Mutational analysis of a minibinder against a putative ResA oxidoreductase

The target was a putative thiol-disulfide oxidoreductase, ResA, from a mine drainage metagenome. The site comprised its Trp-Cys-Pro-Pro-Cys segment and neighbouring hydrophobic residues, bordered by charged side chains.

Target sequence: MKPIAPLLLSAAFVLLAGCSHSASSNAPAHASVGAMEPSWSERTDKGSMLTSSSLLGKPVYVNFFASWCPPCNDEASDIETLSKRYASRGLQVVGVDVMENADKAALFGREHHLTYPLVVDDGTLRDAYQLNGLPVHVFIDADGTVHAIRIGELTKAEMVRNIRAILPSKGHA

Starting minibinder, 71 residues: RRRTDYNNPEDFRRFLERFLDYLEHVRRNRGNIGDDEFRRIFRFFLEPLRRFRGYGDPDEYRRLMREYLRR

Modelled complex:
């Protein structure tokens, strides 16, 4: 697997006009509110790769879950509803299956009829966000800054408030 | 799907069955876990267990889980 592009871009060679710079070479090892999100590259339950850098430019709602987690199961349909509701405003929702495998992530997605991508964490994100329990909700601004980290079950109203805080103004940005 | 009722024994059984299935996956496919990883797995189990008040002694679950994962 290729290393994350940020490591290759750490060479700070800005001699090319129009060179697109990724901030991922300076990404922190651990998440904190107000800082750039940790860099990540994880496989989805379907085997493809999803990377934090591919989501830059869009507001991101990351939901950490596991198939055995009772409140995670209770929240899933609300997250799906909101994922669809705010898609036209650019919201990207990603579910991160903690400490499980692709089969469990896929089962969770089928059980709740989820349409947003589910990645299978290899421990990188669990450690970067220092997870001690589930669920955890991370709301990331379009520029990759961690806007909020919410620990524990959220009501739909709480989800809406946090989503709206990372959305661009009405209309497309 | 109805929300979890933490006073309902069937909801506890469903949680426990799903978590045991996860533990079986760990034992079968990751049989090389250290004490730090065990403590992490147990901490994740303990959080919902505490919400299902009255369904067992956390210390007994810790012992059984450690023995299960050692094989």
């Amino acid at each position: 697997m290729k290393p994350i592009a940020p490591l290759l871009l750490s060479a700070a060679f800005v001699l090319l006009a129009g060179c697109s710079h990724s901030a991922s070479s300076n990404a922190p090892a651990h998440a904190s509110v107000g800082a750039m999100e940790p860099s990540w590259s994880e496989r989805t339950d379907k085997g493809s790769m999803l990377t934090s850098s591919s989501l830059l430019g869009k507001p991101v709602y990351v939901n950490f879950f596991a198939s055995w987690c009772p409140p995670c199961n209770d929240e899933a349909s609300d997250i799906e509803t909101l994922s669809k509701r705010y898609a036209s405003r650019g919201l990207q929702v990603v579910g991160v299956d903690v400490m499980e495998n692709a089969d469990k992530a896929a089962l969770f997605g089928r059980e709740h009829h989820l349409t947003y991508p589910l990645v299978v964490d290899d421990g990188t994100l669990r450690d970067a966000y220092q997870l001690n329990g589930l669920p955890v909700h991370v709301f990331i601004d379009a520029d990759g800054t961690v806007h909020a980290i919410r620990i524990g079950e959220l009501t739909k109203a709480e989800m809406v408030r946090n989503i709206r805080a990372i959305l661009p103004s009405k209309g497309h940005a | 799907r109805r929300r979890t009722d933490y006073n309902n024994p069937e909801d506890f059984r469903r949680f426990l069955e799903r978590f045991l299935d996860y533990l079986e996956h760990v034992r079968r496919n990751r049989g090389n876990i250290g004490d730090d990883e065990f403590r992490r797995i147990f901490r994740f189990f303990l959080e919902p267990l505490r919400r299902f008040r009255g369904y067992g002694d956390p210390d007994e679950y810790r012992r059984l889980m450690r023995e299960y994962l050692r094989r």

Nothing was measured in the laboratory: all structures and outcomes were computed predictions. Each round was compared with the reference, the best design up to that point.

Round 1 put arginine in place of Tyr22, which packed from the binder's first helix against target Trp68, Met99 and Glu100. The mutation was predicted to be strongly affinity-reducing and was discarded. The binder adopted a different pose, with Arg22 contacting target Ser67, Trp68, Pro70, Asn73 and Glu111. A flexible, charged side chain probably could not replace an aromatic ring between target Trp68 and Met99.

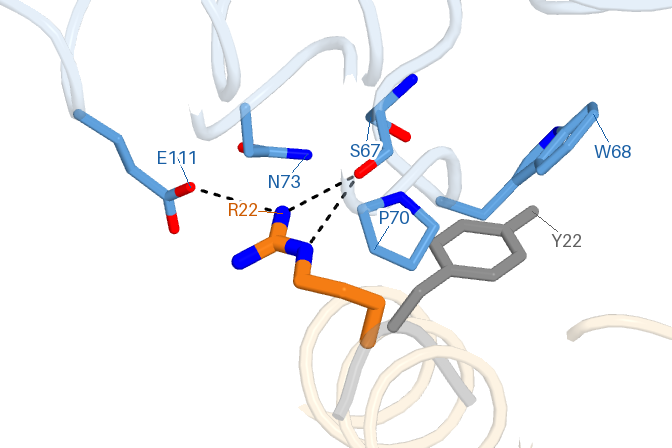
Arginine (orange) in place of Tyr22 (gray), with target Ser67, Trp68, Pro70, Asn73 and Glu111 (blue) and the old binder overlaid on the new pose. In every panel, a dashed line is a polar contact in that particular model; the text goes by what most predictions agree on, which may be fewer bonds.

Round 2 put valine in place of both Phe15 and Phe44. The former lay against target Trp68 and Pro70, while the latter, in the second helix, covered target Trp68, Val98, Met99 and Leu131 through Leu134. Compared with the reference, the variant showed a large loss of predicted affinity and was dropped. It could not be placed reliably on the target. Valine may have been too small, although neither position could be blamed individually.

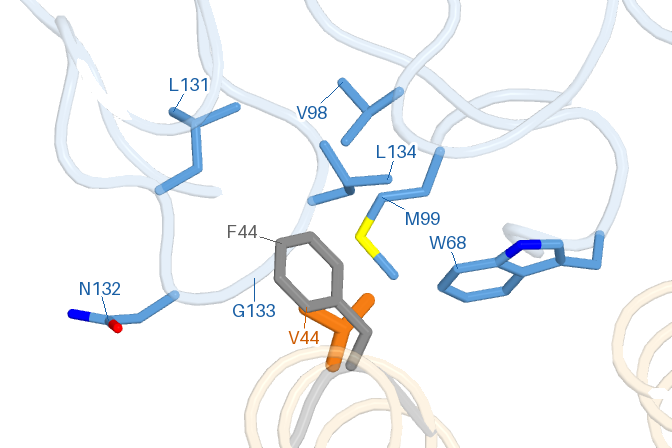
Valine in place of Phe44, overlaid on the earlier pose, with target Trp68, Val98, Met99 and Leu131 through Leu134.

Round 3 put glutamate in place of Arg39, a second-helix residue with no consistent target contact. With this mutation, the binder was expected to bind more strongly, and it became the reference. Glu39 made no consistent contact either, although binder Arg3 gained a salt bridge to target Asp78. Local contacts did not explain the gain.

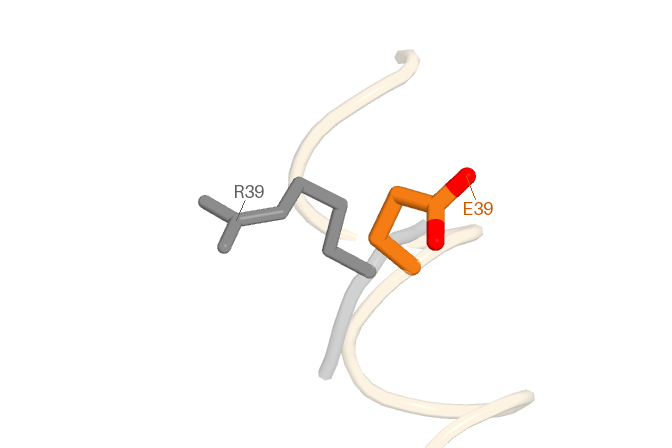
Glutamate in place of Arg39, with no target residue near enough to draw.

Round 4 put tryptophan in place of Phe19, which touched target Trp68, and aspartate in place of Arg40, which lay against target Met99 and the like-charged Arg126. The main finding was a weaker predicted interaction, and neither was kept. Trp19 still touched target Trp68, but Asp40 lost contact, and binder Glu37 lost its salt bridge to target Arg126. The long arginine's packing may have outweighed its charge repulsion, though the bulkier tryptophan could also have contributed.

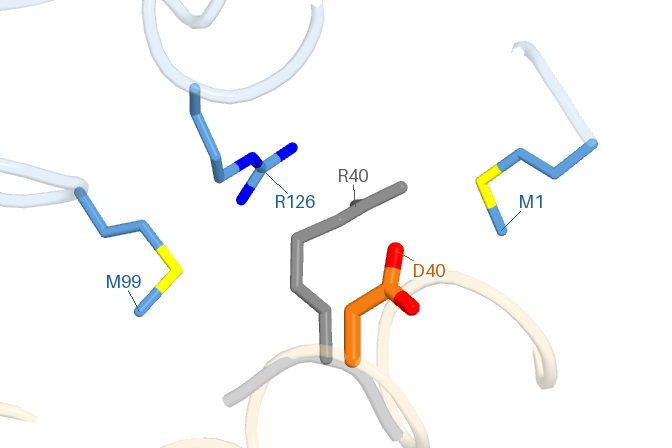
Aspartate in place of Arg40, with target Met99 and Arg126.

Round 5 put aspartate in place of His25, a first-helix residue that touched and hydrogen-bonded to target Asn101. This yielded a tighter predicted binder and was carried forward alongside Glu39. Asp25 formed a salt bridge with target Lys104, suggesting that a complementary charge suited this edge better than a neutral hydrogen bond.

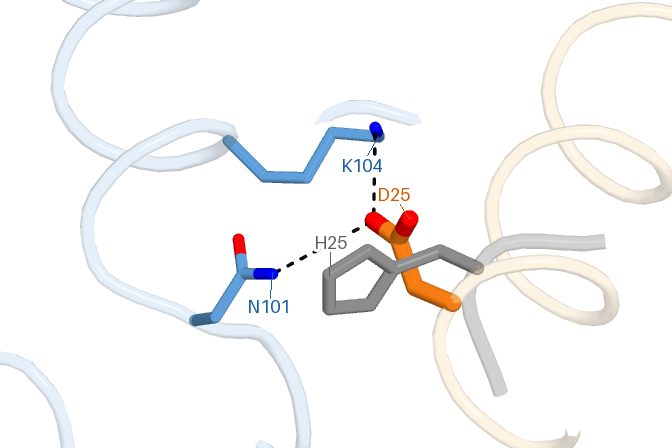
Aspartate in place of His25, with target Asn101 and Lys104.

Round 6 put isoleucine in place of Phe15 and arginine in place of Phe44. Both rings touched target Trp68, the first also reaching Pro70 and the second Met99 and Leu131 through Leu134. The pair was computed to be strongly affinity-reducing and was rejected. No dependable pose emerged. Burying a charge among hydrophobic residues was a plausible cause, as was losing the ring at position 15.

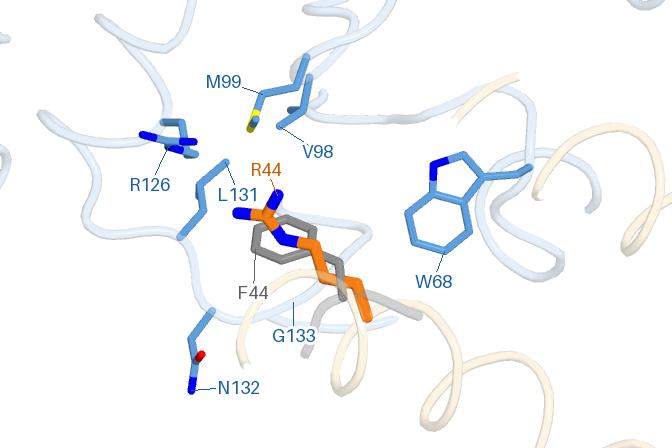
Arginine in place of Phe44, with target Trp68, Val98, Met99, Arg126 and Leu131 through Gly133.

Round 7 put tyrosine in place of Glu47, which only grazed target Leu134 from the second helix. Relative to the reference, predicted affinity was essentially unchanged, and glutamate stayed. Tyr47 brushed target Leu134, Ile151 and Gly152, apparently too lightly to add useful packing.

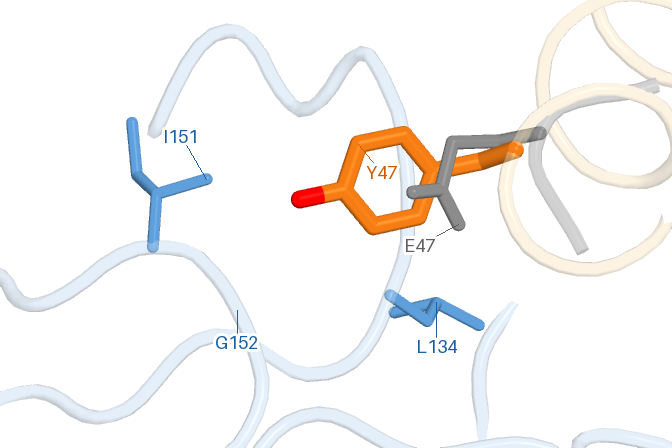
Tyrosine in place of Glu47, with target Leu134, Ile151 and Gly152.

Round 8 put phenylalanine in place of Tyr22, which contacted target Trp68, Met99 and Glu100 and hydrogen-bonded to the Met99 backbone. So mutated, the binder was expected to bind about as strongly, and the reference stood. Phe22 kept the ring contacts without the hydrogen bond, while binder Arg40 lost contact with target Met99. The ring therefore seemed to matter more than the hydroxyl.

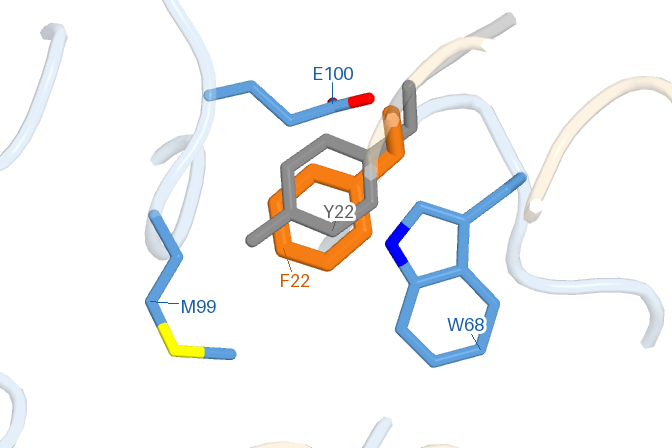
Phenylalanine in place of Tyr22, with target Trp68, Met99 and Glu100.

Round 9 put arginine in place of Tyr6, a loop residue skimming target Pro70 and Pro71, and histidine in place of Arg18. From the first helix, Arg18 lay on target Trp68, hydrogen-bonded to Asn73 and the Ser67 backbone, and paired with Glu111. Together the mutations greatly weakened the modelled interaction and were discarded. The resulting pose was uncertain. Histidine probably lacked arginine's reach, but the effect of Arg6 could not be separated.

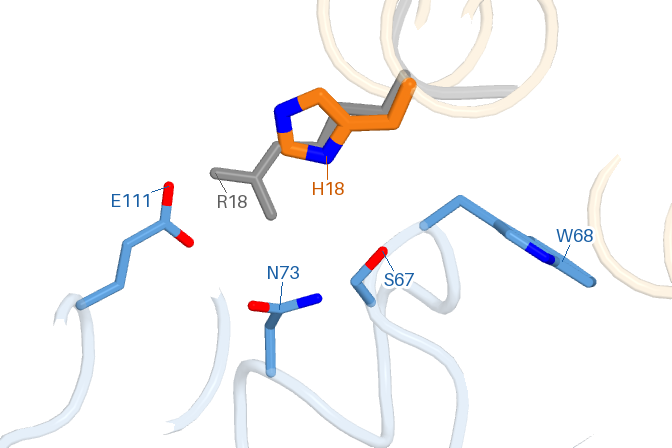
Histidine in place of Arg18, overlaid on the earlier pose, with target Ser67, Trp68, Asn73 and Glu111.

Round 10 put asparagine in place of Thr4, an N-terminal loop residue that touched target Pro70 and hydrogen-bonded to target Asp74 through both backbone and side chain. This yielded a much looser predicted binder, which was not kept. Asn4 made no lasting contact, and binder Arg3 lost its packing on target Asp74 and its salt bridges to Asp78 and Glu153. Threonine's combination of hydroxyl and methyl groups likely anchored the loop.

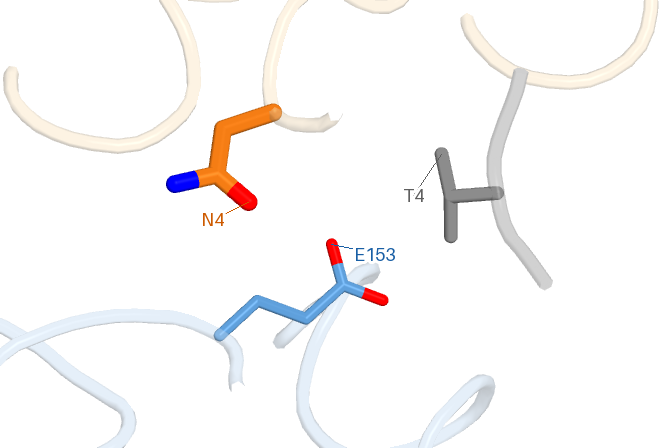
Asparagine in place of Thr4, with target Glu153 and the old binder overlaid on the new pose.

Round 11 put glutamine in place of Arg18, which engaged target Ser67, Trp68, Asn73 and Glu111, and tyrosine in place of Phe52, a loop residue resting on target Pro70. The prediction classed the pair as strongly affinity-reducing, and it was dropped. Gln18 retained only the contact with target Trp68, and Tyr52 scarcely reached Pro70. Lost polar contacts, poorer proline packing or both may have been responsible.

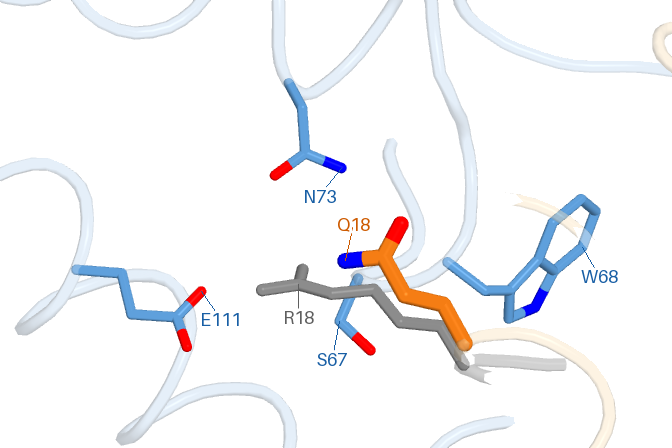
Glutamine in place of Arg18, with target Ser67, Trp68, Asn73 and Glu111.

Round 12 combined phenylalanine in place of Tyr22 with leucine in place of Phe44. Both original rings touched target Trp68 and Met99, the first also meeting Glu100 and the second Leu131 through Leu134. Compared with the reference, the variant gained predicted affinity, and both mutations were carried forward. Phe22 preserved the ring packing, while Leu44 contacted target Trp68, Arg126, Leu131 and Leu134 and formed a backbone-to-backbone hydrogen bond with Leu134. Binder Arg30, Arg40 and Glu47 gained contacts with target Asp122, Asp127 and Gly133, respectively, whereas binder Arg3, Arg18 and Asp21 each lost a salt bridge. Because Phe22 alone had been neutral, leucine probably drove the gain, perhaps by letting the helix settle closer to the target loop.

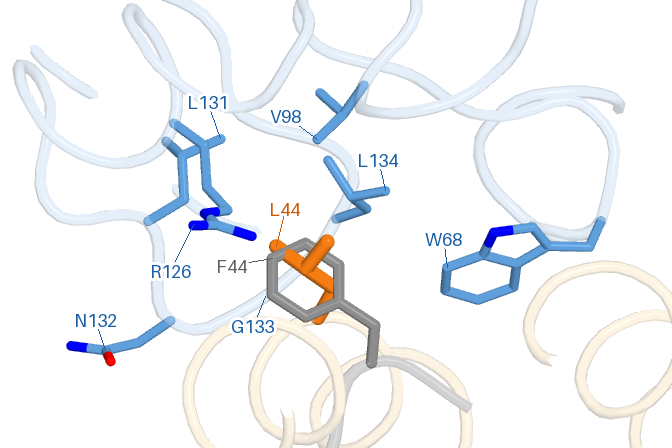
Leucine in place of Phe44, with target Trp68, Val98, Arg126 and Leu131 through Leu134.

Round 13 put glutamate in place of Arg3, a loop residue that packed against target Asp74, hydrogen-bonded to its backbone and paired with target Glu153. With this change, the binder was expected to bind about as strongly, and arginine stayed. Glu3 kept only the packing, implying that the polar contacts were dispensable.

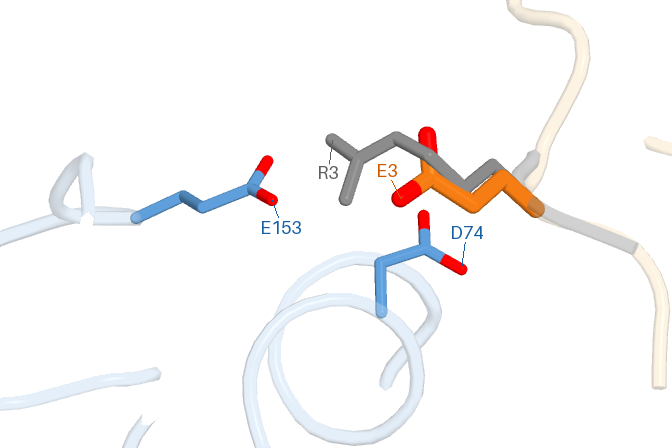
Glutamate in place of Arg3, with target Asp74 and Glu153.

Round 14 put valine in place of Arg1, which formed a salt bridge with target Glu111 and touched target His112. The mutation left the predicted interaction much as it was and was not adopted. Val1 still touched target His112. The lost salt bridge, at a presumably mobile terminus, likely contributed little.

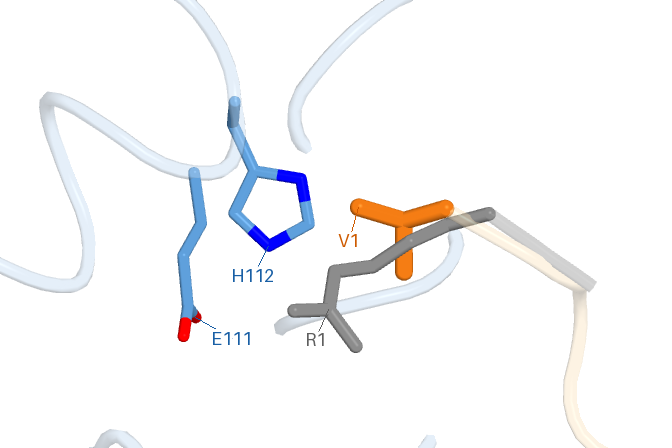
Valine in place of Arg1, with target Glu111 and His112.

Round 15 put leucine in place of Arg43, which lay against target Asn132 from the second helix. This yielded a looser predicted binder and was rejected. Leu43 kept that contact, but neighbouring Leu44 lost its packing on target Arg126 and Leu131 and its backbone bond to Leu134. Contacts regained by binder Tyr6, Arg18 and Asp21 did not compensate. The long, polar arginine may have helped seat the helix.

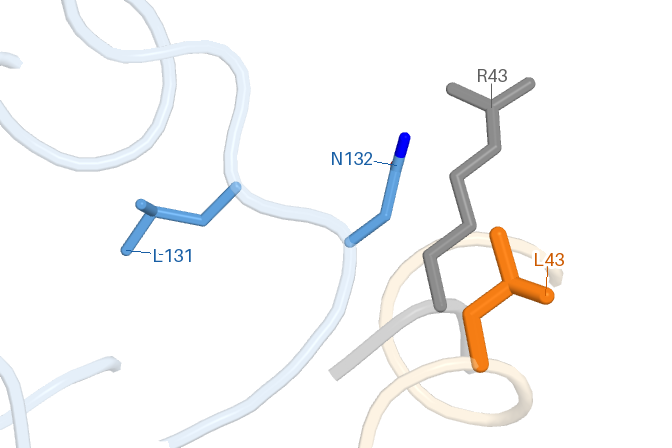
Leucine in place of Arg43, with target Leu131 and Asn132.

Round 16 put arginine in place of Glu47, which touched target Gly133, Ile151 and Gly152, and leucine in place of Arg51, also in the second helix, which paired with target Glu153. The pair was predicted to be roughly affinity-neutral, and the reference stood. Arg47 touched target Ile151 and Leu51 touched target Pro71. Among other shifts, binder Asp21 regained its salt bridge to target Lys104, and binder Leu44 lost its backbone bond. Gains and losses apparently balanced.

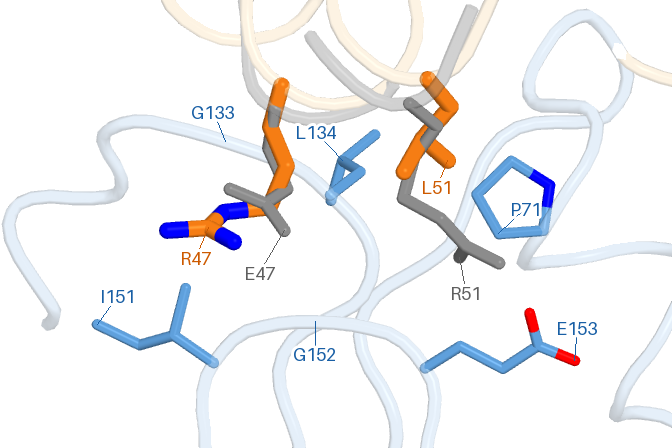
Arginine in place of Glu47 and leucine in place of Arg51, with target Pro71, Gly133, Leu134 and Ile151 through Glu153.

The best design was that of round 12, carrying Phe22, Asp25, Glu39 and Leu44. Its interface was modelled with confidence, and its predicted binding was far better than that of the start.

Final sequence: RRRTDYNNPEDFRRFLERFLDFLEDVRRNRGNIGDDEFERIFRLFLEPLRRFRGYGDPDEYRRLMREYLRR

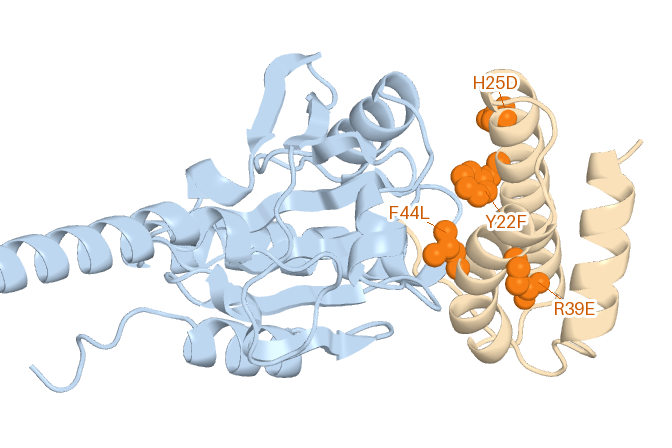
The final complex, with the target pale blue, the binder pale orange and the mutated side chains as orange spheres.

Overall, the predictions favored hydrophobic coverage of target Trp68, Pro70, Met99 and the Leu131 to Leu134 loop. On the binder, this meant an aromatic ring at position 22, leucine at 44 and probably phenylalanine at 15 and 52. They also favored threonine at 4 against target Asp74, aspartate at 25 facing target Lys104, arginine at 43 and, for unclear reasons, glutamate at 39. Arginine appeared useful at binder positions 18 and 40, though these, like 15 and 52, were changed only in double mutants. Positions 1, 3, 47 and 51 tolerated the substitutions tried. The predictions argued against arginine at 22, asparagine at 4, leucine at 43, and removing the Phe15 ring while placing a small or charged residue at 44.